The binder, a 93-residue miniprotein, covered a surface of bacterial mannose-6-phosphate isomerase made mostly of loops, with a few strand residues among them. This surface offered exposed backbone, aromatic and aliphatic side chains, and several charged groups. All structures and effects were computed rather than measured, each effect coming from a comparison of predicted interfaces.

Target sequence: MDDKVNLAAKLALLDKPYSPGIVGYLNDLKLVVVKAHGDFVWHKHDDTDDFFLVVKGRLRIELRDRVVELEEGELFVVPRGVEHRPRADEEAHVLLIEPRGTVNTGDAGGELTAEERHI

Starting binder sequence: MSKLEKILELVEEKASELLEKELGEEFDMQSWLMANPYSPDEVLVALYAKRGKRAAMIPFAYRFKEDKNKSVEEVVDRGLREQGEELVESLRR

Co-folded model of the target and the binder:
């Protein structure tokens, strides 16, 4: 049985922007933290909604027709199929809730393959 | 040095050249590998550029089976062809 998760402590382990860390699971969903800084790419997911909750700082989620600005303690769910681009002028700490991905072996040989990071 | 490590070095170099050509500025460049849990046959190459408060990150795929016979330059050029305009526009003043 895992102990409680302190999000600030887990976020302190991350050292690269937009590089996520899994901190737990709930049913078929993973709980993920990320540090956002700068513009991410425009993207969408046709099969899943995208959940964003700001733990610290400020995150802007650009949509094609408006911008959603999130402060600490605020959340937004981007509906599936909707293009969006996260951006942060200063480092923002964000909790994501995402479906578990396909389990994979990404087998390109040894330590050079990237795997999902659990923290 | 592995093929993926060479890709990381070359994408930083080529992205820096693209940004200088299009924007006339030098950016701090970083790159790393990221998992793609939605596509187990690939890894994502993340490229991050920063100058002062302007920053942007683009990812592009290295597909283990499809790209094994492609050169480092072919993979990087494809990634920048796919994502380079977005990178430039994100960093434009």
């Amino acid at each position: 049985m895992d102990d409680k998760v302190n999000l600030a402590a887990k976020l302190a382990l991350l050292d690269k922007p937009y590089s996520p860390g899994i901190v737990g699971y709930l049913n078929d969903l993973k709980l993920v933290v990320v540090k956002a800084h700068g513009d991410f790419v425009w993207h969408k997911h046709d099969d899943t909604d995208d959940f964003f909750l700001v733990v610290k700082g400020r995150l802007r989620i650009e949509l094609r027709d408006r911008v959603v600005e999130l402060e600490e303690g605020e959340l937004f769910v981007v509906p599936r199929g909707v293009e969006h681009r996260p951006r942060a002028d200063e480092e923002a700490h964000v909790l994501l809730i995402e479906p578990r991905g396909t389990v994979n072996t990404g087998d390109a040989g040894g330590e050079l393959t990237a795997e999902e990071r659990h923290i | 040095m592995s093929k993926l490590e060479k890709i990381l070095e070359l994408v930083e170099e080529k992205a820096s050249e693209l940004l200088e050509k299009e924007l006339g500025e030098e950016f701090d460049m970083q790159s790393w590998l990221m998992a793609n849990p939605y596509s187990p046959d690939e890894v994502l190459v993340a490229l991050y550029a920063k100058r002062g408060k302007r920053a942007a990150m683009i990812p592009f795929a290295y597909r283990f089976k499809e790209d094994k016979n492609k050169s480092v330059e072919e993979v990087v050029d494809r990634g920048l062809r796919e994502q380079g305009e977005e990178l430039v526009e994100s960093l434009r003043r």

In the starting model, the binder's third strand made backbone hydrogen bonds with target D39, its first two strands lay against target K16, P17, H37 and A114, and the loop between them reached target E115 and E116. Its second helix met target D39, V41, W42 and R85. Each mutant was made from and compared with the template, the best design up to that point.

Y48N, in the binder's second strand, appeared highly detrimental to predicted binding. The tyrosine had rested against target P17 and hydrogen-bonded to target H37, and with asparagine the binder could not be placed reliably. Asparagine can form hydrogen bonds too, but it probably lacked the reach and ring surface to serve both partners.

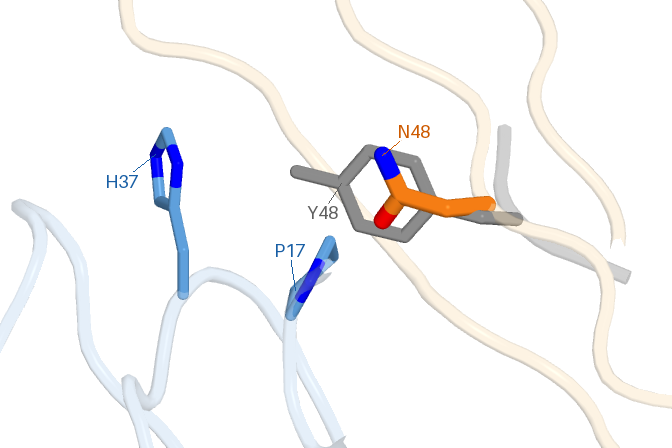
Y48N beside target P17 and H37, with the old side chain in gray, the new one in orange and target residues in blue. Each close-up shows one of several predicted models, with close polar atoms joined by dashes; a bond that most other predictions lack is treated as absent in the text.

Checked in silico, V75I in the second helix looked like a wash, and the template was kept. Neither residue made a consistent contact with the target, so the extra methyl group presumably had little bearing on the interface.

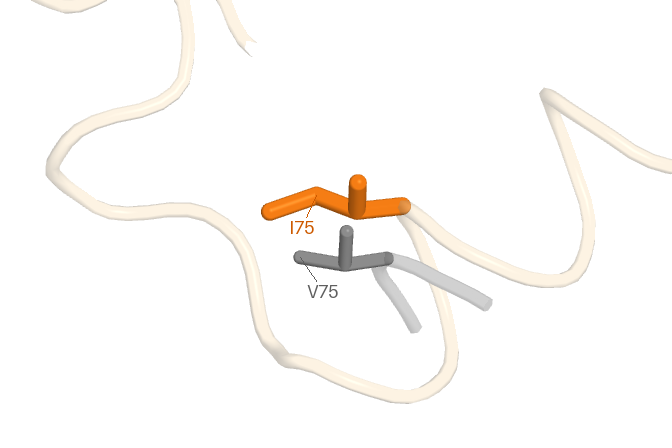
V75I, with no target residue near enough to be drawn.

Modeling suggested that, upon P59A in the third strand, the binder gained affinity, and this mutant became the template. Proline had sat against target V41, which alanine only grazed. Binder Y48 gained a hydrogen bond to the backbone of target H37. Binder E86 gained a salt bridge with target R85 and moved its hydrogen bond from the backbone of target W42 to the side chain, while binder I58 and E86 drew away from V41. Proline fits strands poorly, so removing it may have let this region settle better.

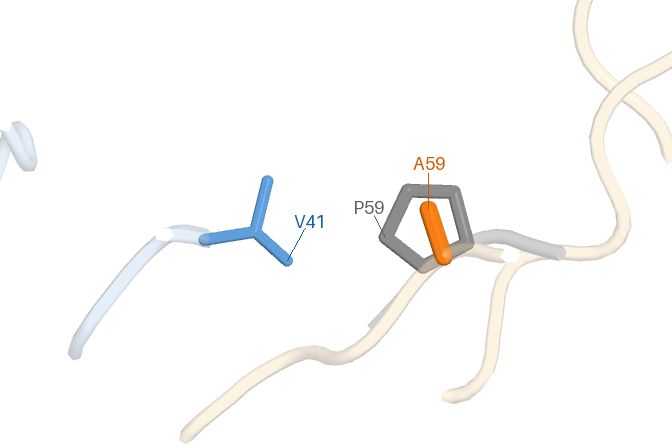
P59A next to target V41.

P37M, in the loop between the first two strands, appeared to weaken modeled binding. Proline had touched target G101 and E116 and made a backbone hydrogen bond with target T102; methionine kept only E116. Binder Y38 picked up target T48, but Y48 lost its bond to the target H37 backbone. Here the rigidity of proline probably helped hold the loop in a pairing shape.

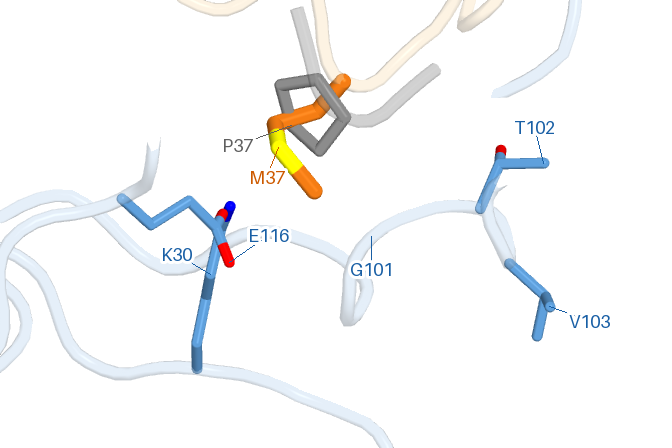
P37M among target K30, G101, T102, V103 and E116.

A59L looked like an upgrade in silico and was carried forward as the template. Where alanine had only skimmed target V41, leucine nestled against both F40 and V41. It likely supplied the nonpolar bulk to cover this patch without the backbone restriction of proline.

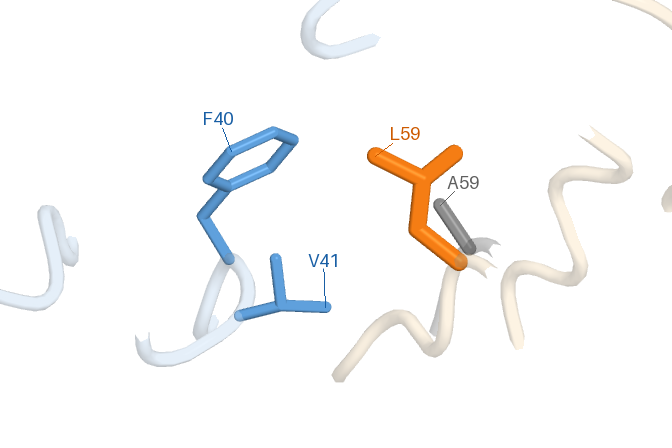
A59L with target F40 and V41.

Upon V43Q in the second strand, the binder was predicted to lose much of its affinity. Valine had leaned on target A114, and the mutant gave no dependable complex. A longer, polar side chain was probably a poor partner for that methyl group, and it may also have supported the strand less well.

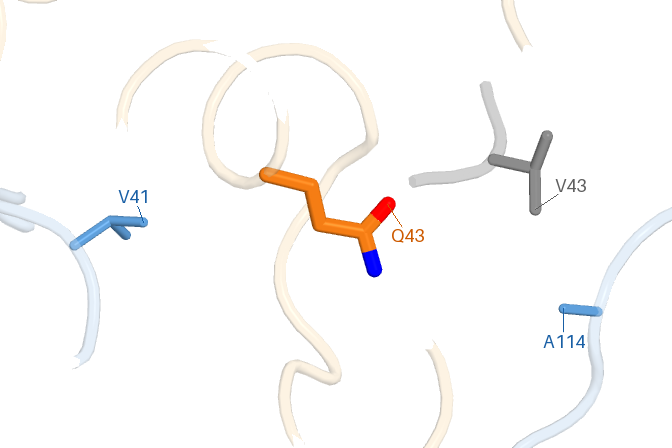
V43Q laid onto the template's pose, near target V41 and A114.

Y62L, in the third strand, appeared detrimental to computed binding. Tyrosine had no lasting target contact, and leucine just brushed target L112. Binder V43 gained target T113, but binder P37 lost its backbone bond to target T102 and its contact with E116. The effect seemed indirect, perhaps passing through the binder's own fold.

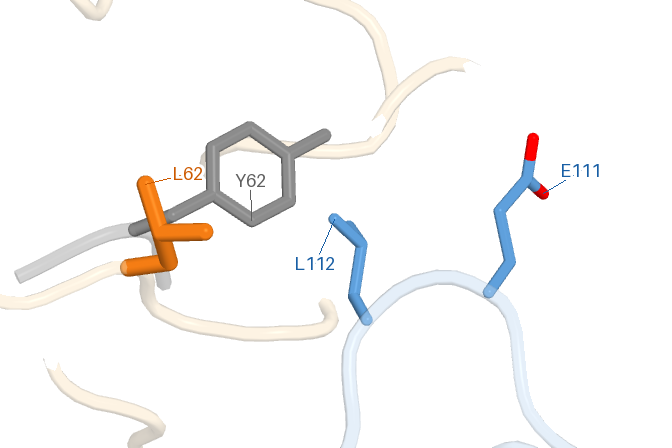
Y62L near target E111 and L112.

The in silico check of M34F, in the first strand, pointed to a downgrade. Methionine had lightly touched target Y18, S19, P20 and A114, and phenylalanine pressed more closely on the first three. Binder L33 and Y38 also gained contacts, but binder A35 and P37 both let go of target E116. Making room for the ring may have displaced the adjoining loop.

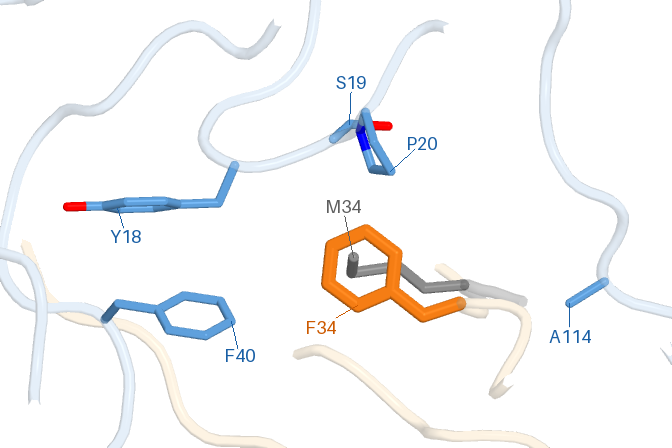
M34F with target Y18, S19, P20, F40 and A114.

Modeling suggested that A35K, in that loop, cost the binder affinity. Alanine had fitted against target A114, E115 and E116; lysine kept the glutamates and exchanged A114 for V103. It formed no salt bridge with either acid, so its charge and flexibility may have been costs with little return.

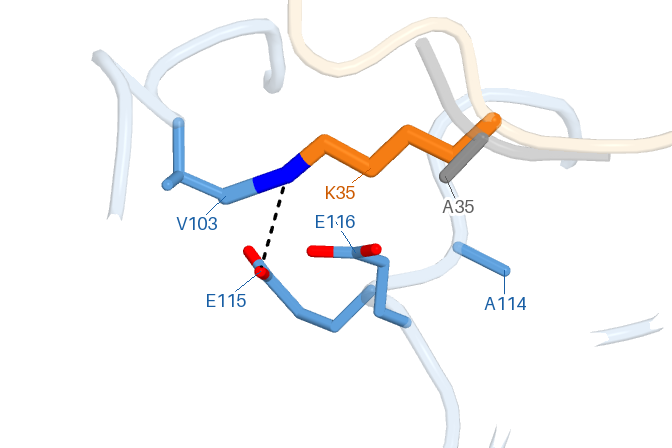
A35K beside target V103, A114, E115 and E116.

Y62Q appeared severely detrimental to predicted binding. The mutant had no reliable placement on the target, a result that contacts did not explain, since the tyrosine had made no steady ones. With leucine worse and glutamine far worse, the position plausibly needed a large, mostly nonpolar ring to support the binder's structure.

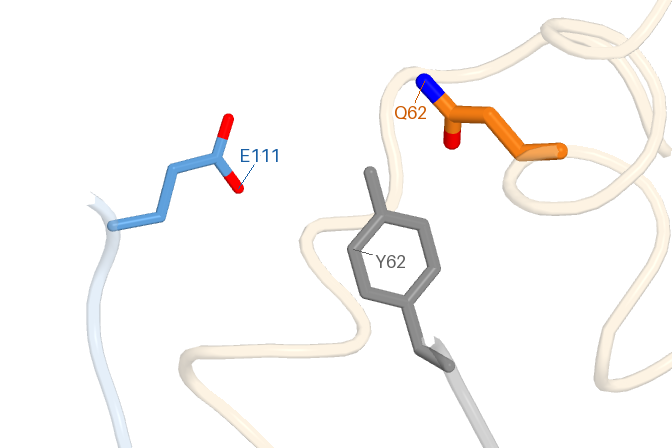
Y62Q superimposed on the template's pose, with target E111.

Checked computationally, S90R in the second helix looked like a major downgrade. Serine had hydrogen-bonded to both target D39 and R85. Arginine formed a salt bridge with D39 but brought its positive charge close to target R85 and R87, and binder K50 lost contact with target H37. Repulsion and the loss of the compact serine bridge likely outweighed the new ion pair.

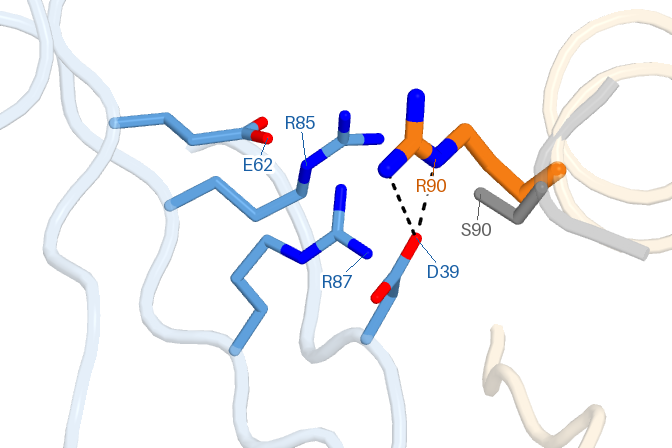
S90R among target D39, E62, R85 and R87.

Upon L33Y in the first strand, the binder retained its modeled affinity, and the template stayed unchanged. Leucine had grazed target A114, whereas tyrosine lay against target L112, as binder V43 now did too. The added contact brought no evident benefit.

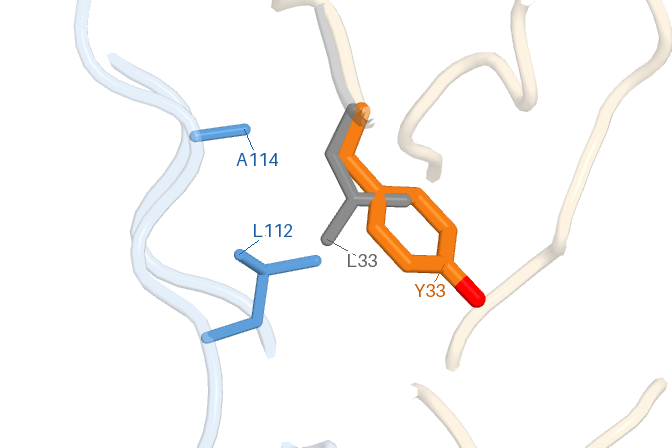
L33Y with target L112 and A114.

A55Y, in the third strand, appeared very harmful to binding in the model. The backbone bond to target D39 survived, and the ring added contacts with target H37 and G38. However, binder A35 lost target E115 and E116, and binder P37 lost E116 as well. Bulk at this position may have tilted the binder and lifted its loop away.

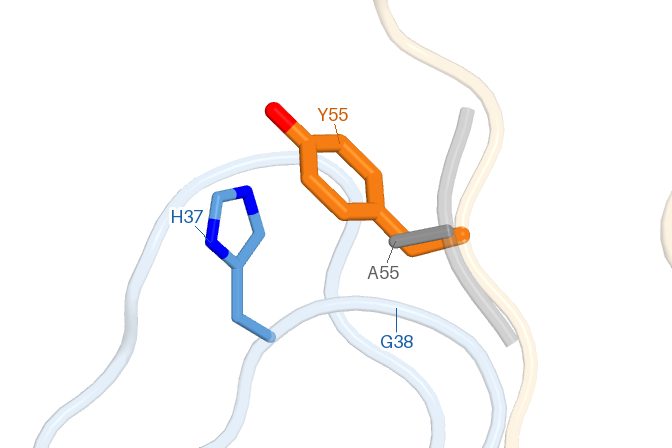
A55Y next to target H37 and G38.

In silico, Q83W in the second helix looked like a steep downgrade. Glutamine had made only glancing contact with target V41, and with tryptophan no trustworthy arrangement emerged. So slight a contact explained little, although the large ring may have crowded the edge of the interface.

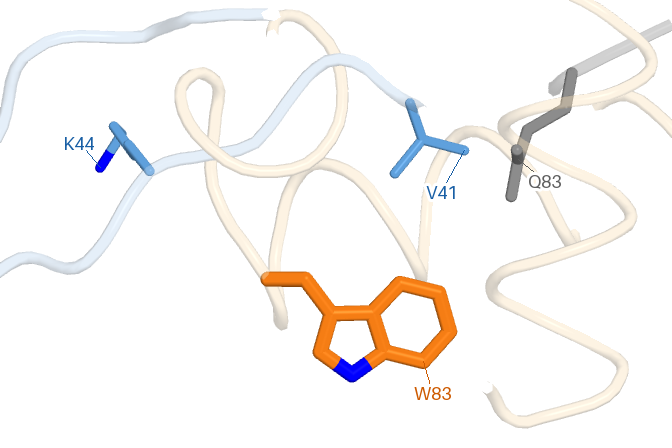
Q83W laid onto the template's pose, near target V41 and K44.

Modeling indicated that, upon A56N in the third strand, the binder lost a great deal of affinity. Alanine had scarcely reached target D39, and the mutant could not be positioned with confidence. Both neighbors, binder A55 and M57, bonded to the D39 backbone, so a larger polar residue between them may have disturbed that pairing.

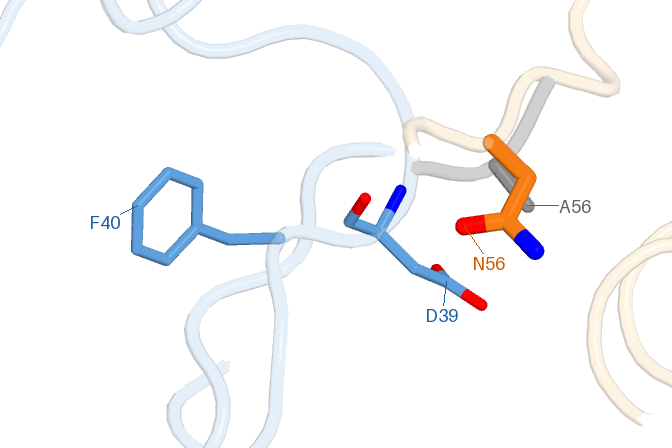
A56N beside target D39 and F40.

L59S appeared strongly detrimental to predicted binding. Serine gave up the leucine's hold on target F40 and only brushed V41, and a new contact between binder L33 and target L112 did not compensate. Like alanine, it was probably too short to cover the patch, and its hydroxyl was a poor match for nonpolar surroundings.

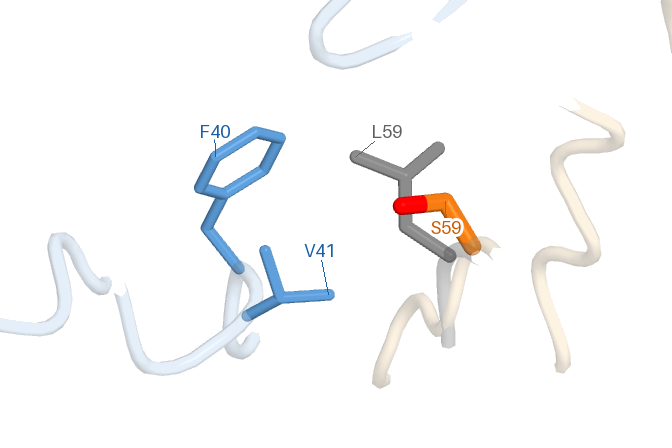
L59S with target F40 and V41.

I58V, in the third strand, looked like a downgrade when modeled. Both residues only skimmed target V41, but three contacts vanished elsewhere: binder P37 with target E116, the salt bridge from binder E86 to target R85, and the hydrogen bond from binder S90 to target D39. The missing methyl group may have helped position other parts of the binder.

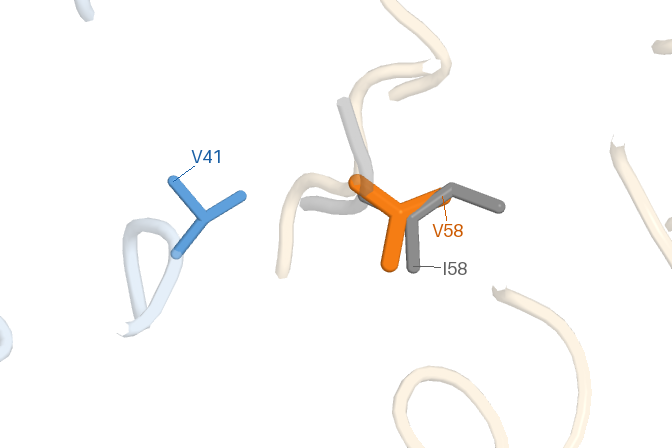
I58V near target V41.

The best design differed from the start only by P59L, reached by way of alanine, and was predicted to bind far better, with a confidently modeled interface.

Final binder sequence: MSKLEKILELVEEKASELLEKELGEEFDMQSWLMANPYSPDEVLVALYAKRGKRAAMILFAYRFKEDKNKSVEEVVDRGLREQGEELVESLRR

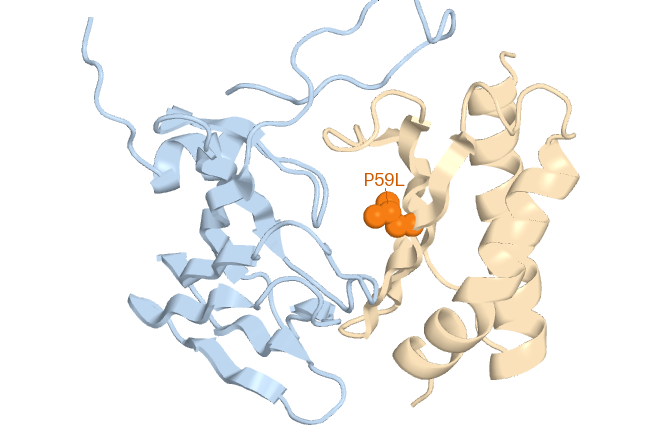
The final complex, with the target in pale blue, the binder in pale orange and the side chain changed by P59L as orange spheres.

The predictions favored a binder whose third strand paired with the backbone of target D39 through A55 and M57, with small residues at 55 and 56. Beside this pairing they favored nonpolar cover, from binder M57 on target Y18 and F40 and from leucine at 59 on target F40 and V41. Other preferred binder residues were tyrosine at 48 for target P17 and H37, valine at 43 for target A114, and a small hydroxyl at 90 between target D39 and R85, with binder E86 pairing with that arginine. Alanine at 35 and proline at 37 suited the loop facing target T102 and A114 to E116, and binder I58 and Y62 were worth keeping despite little direct contact.

The predictions disfavored added bulk at binder positions 34, 35, 55 and 83, polar replacements at 43, 56, 59 and 62, and positive charge near target R85 and R87. New local contacts did not pay off when the binder's loop lost its contact with target E116.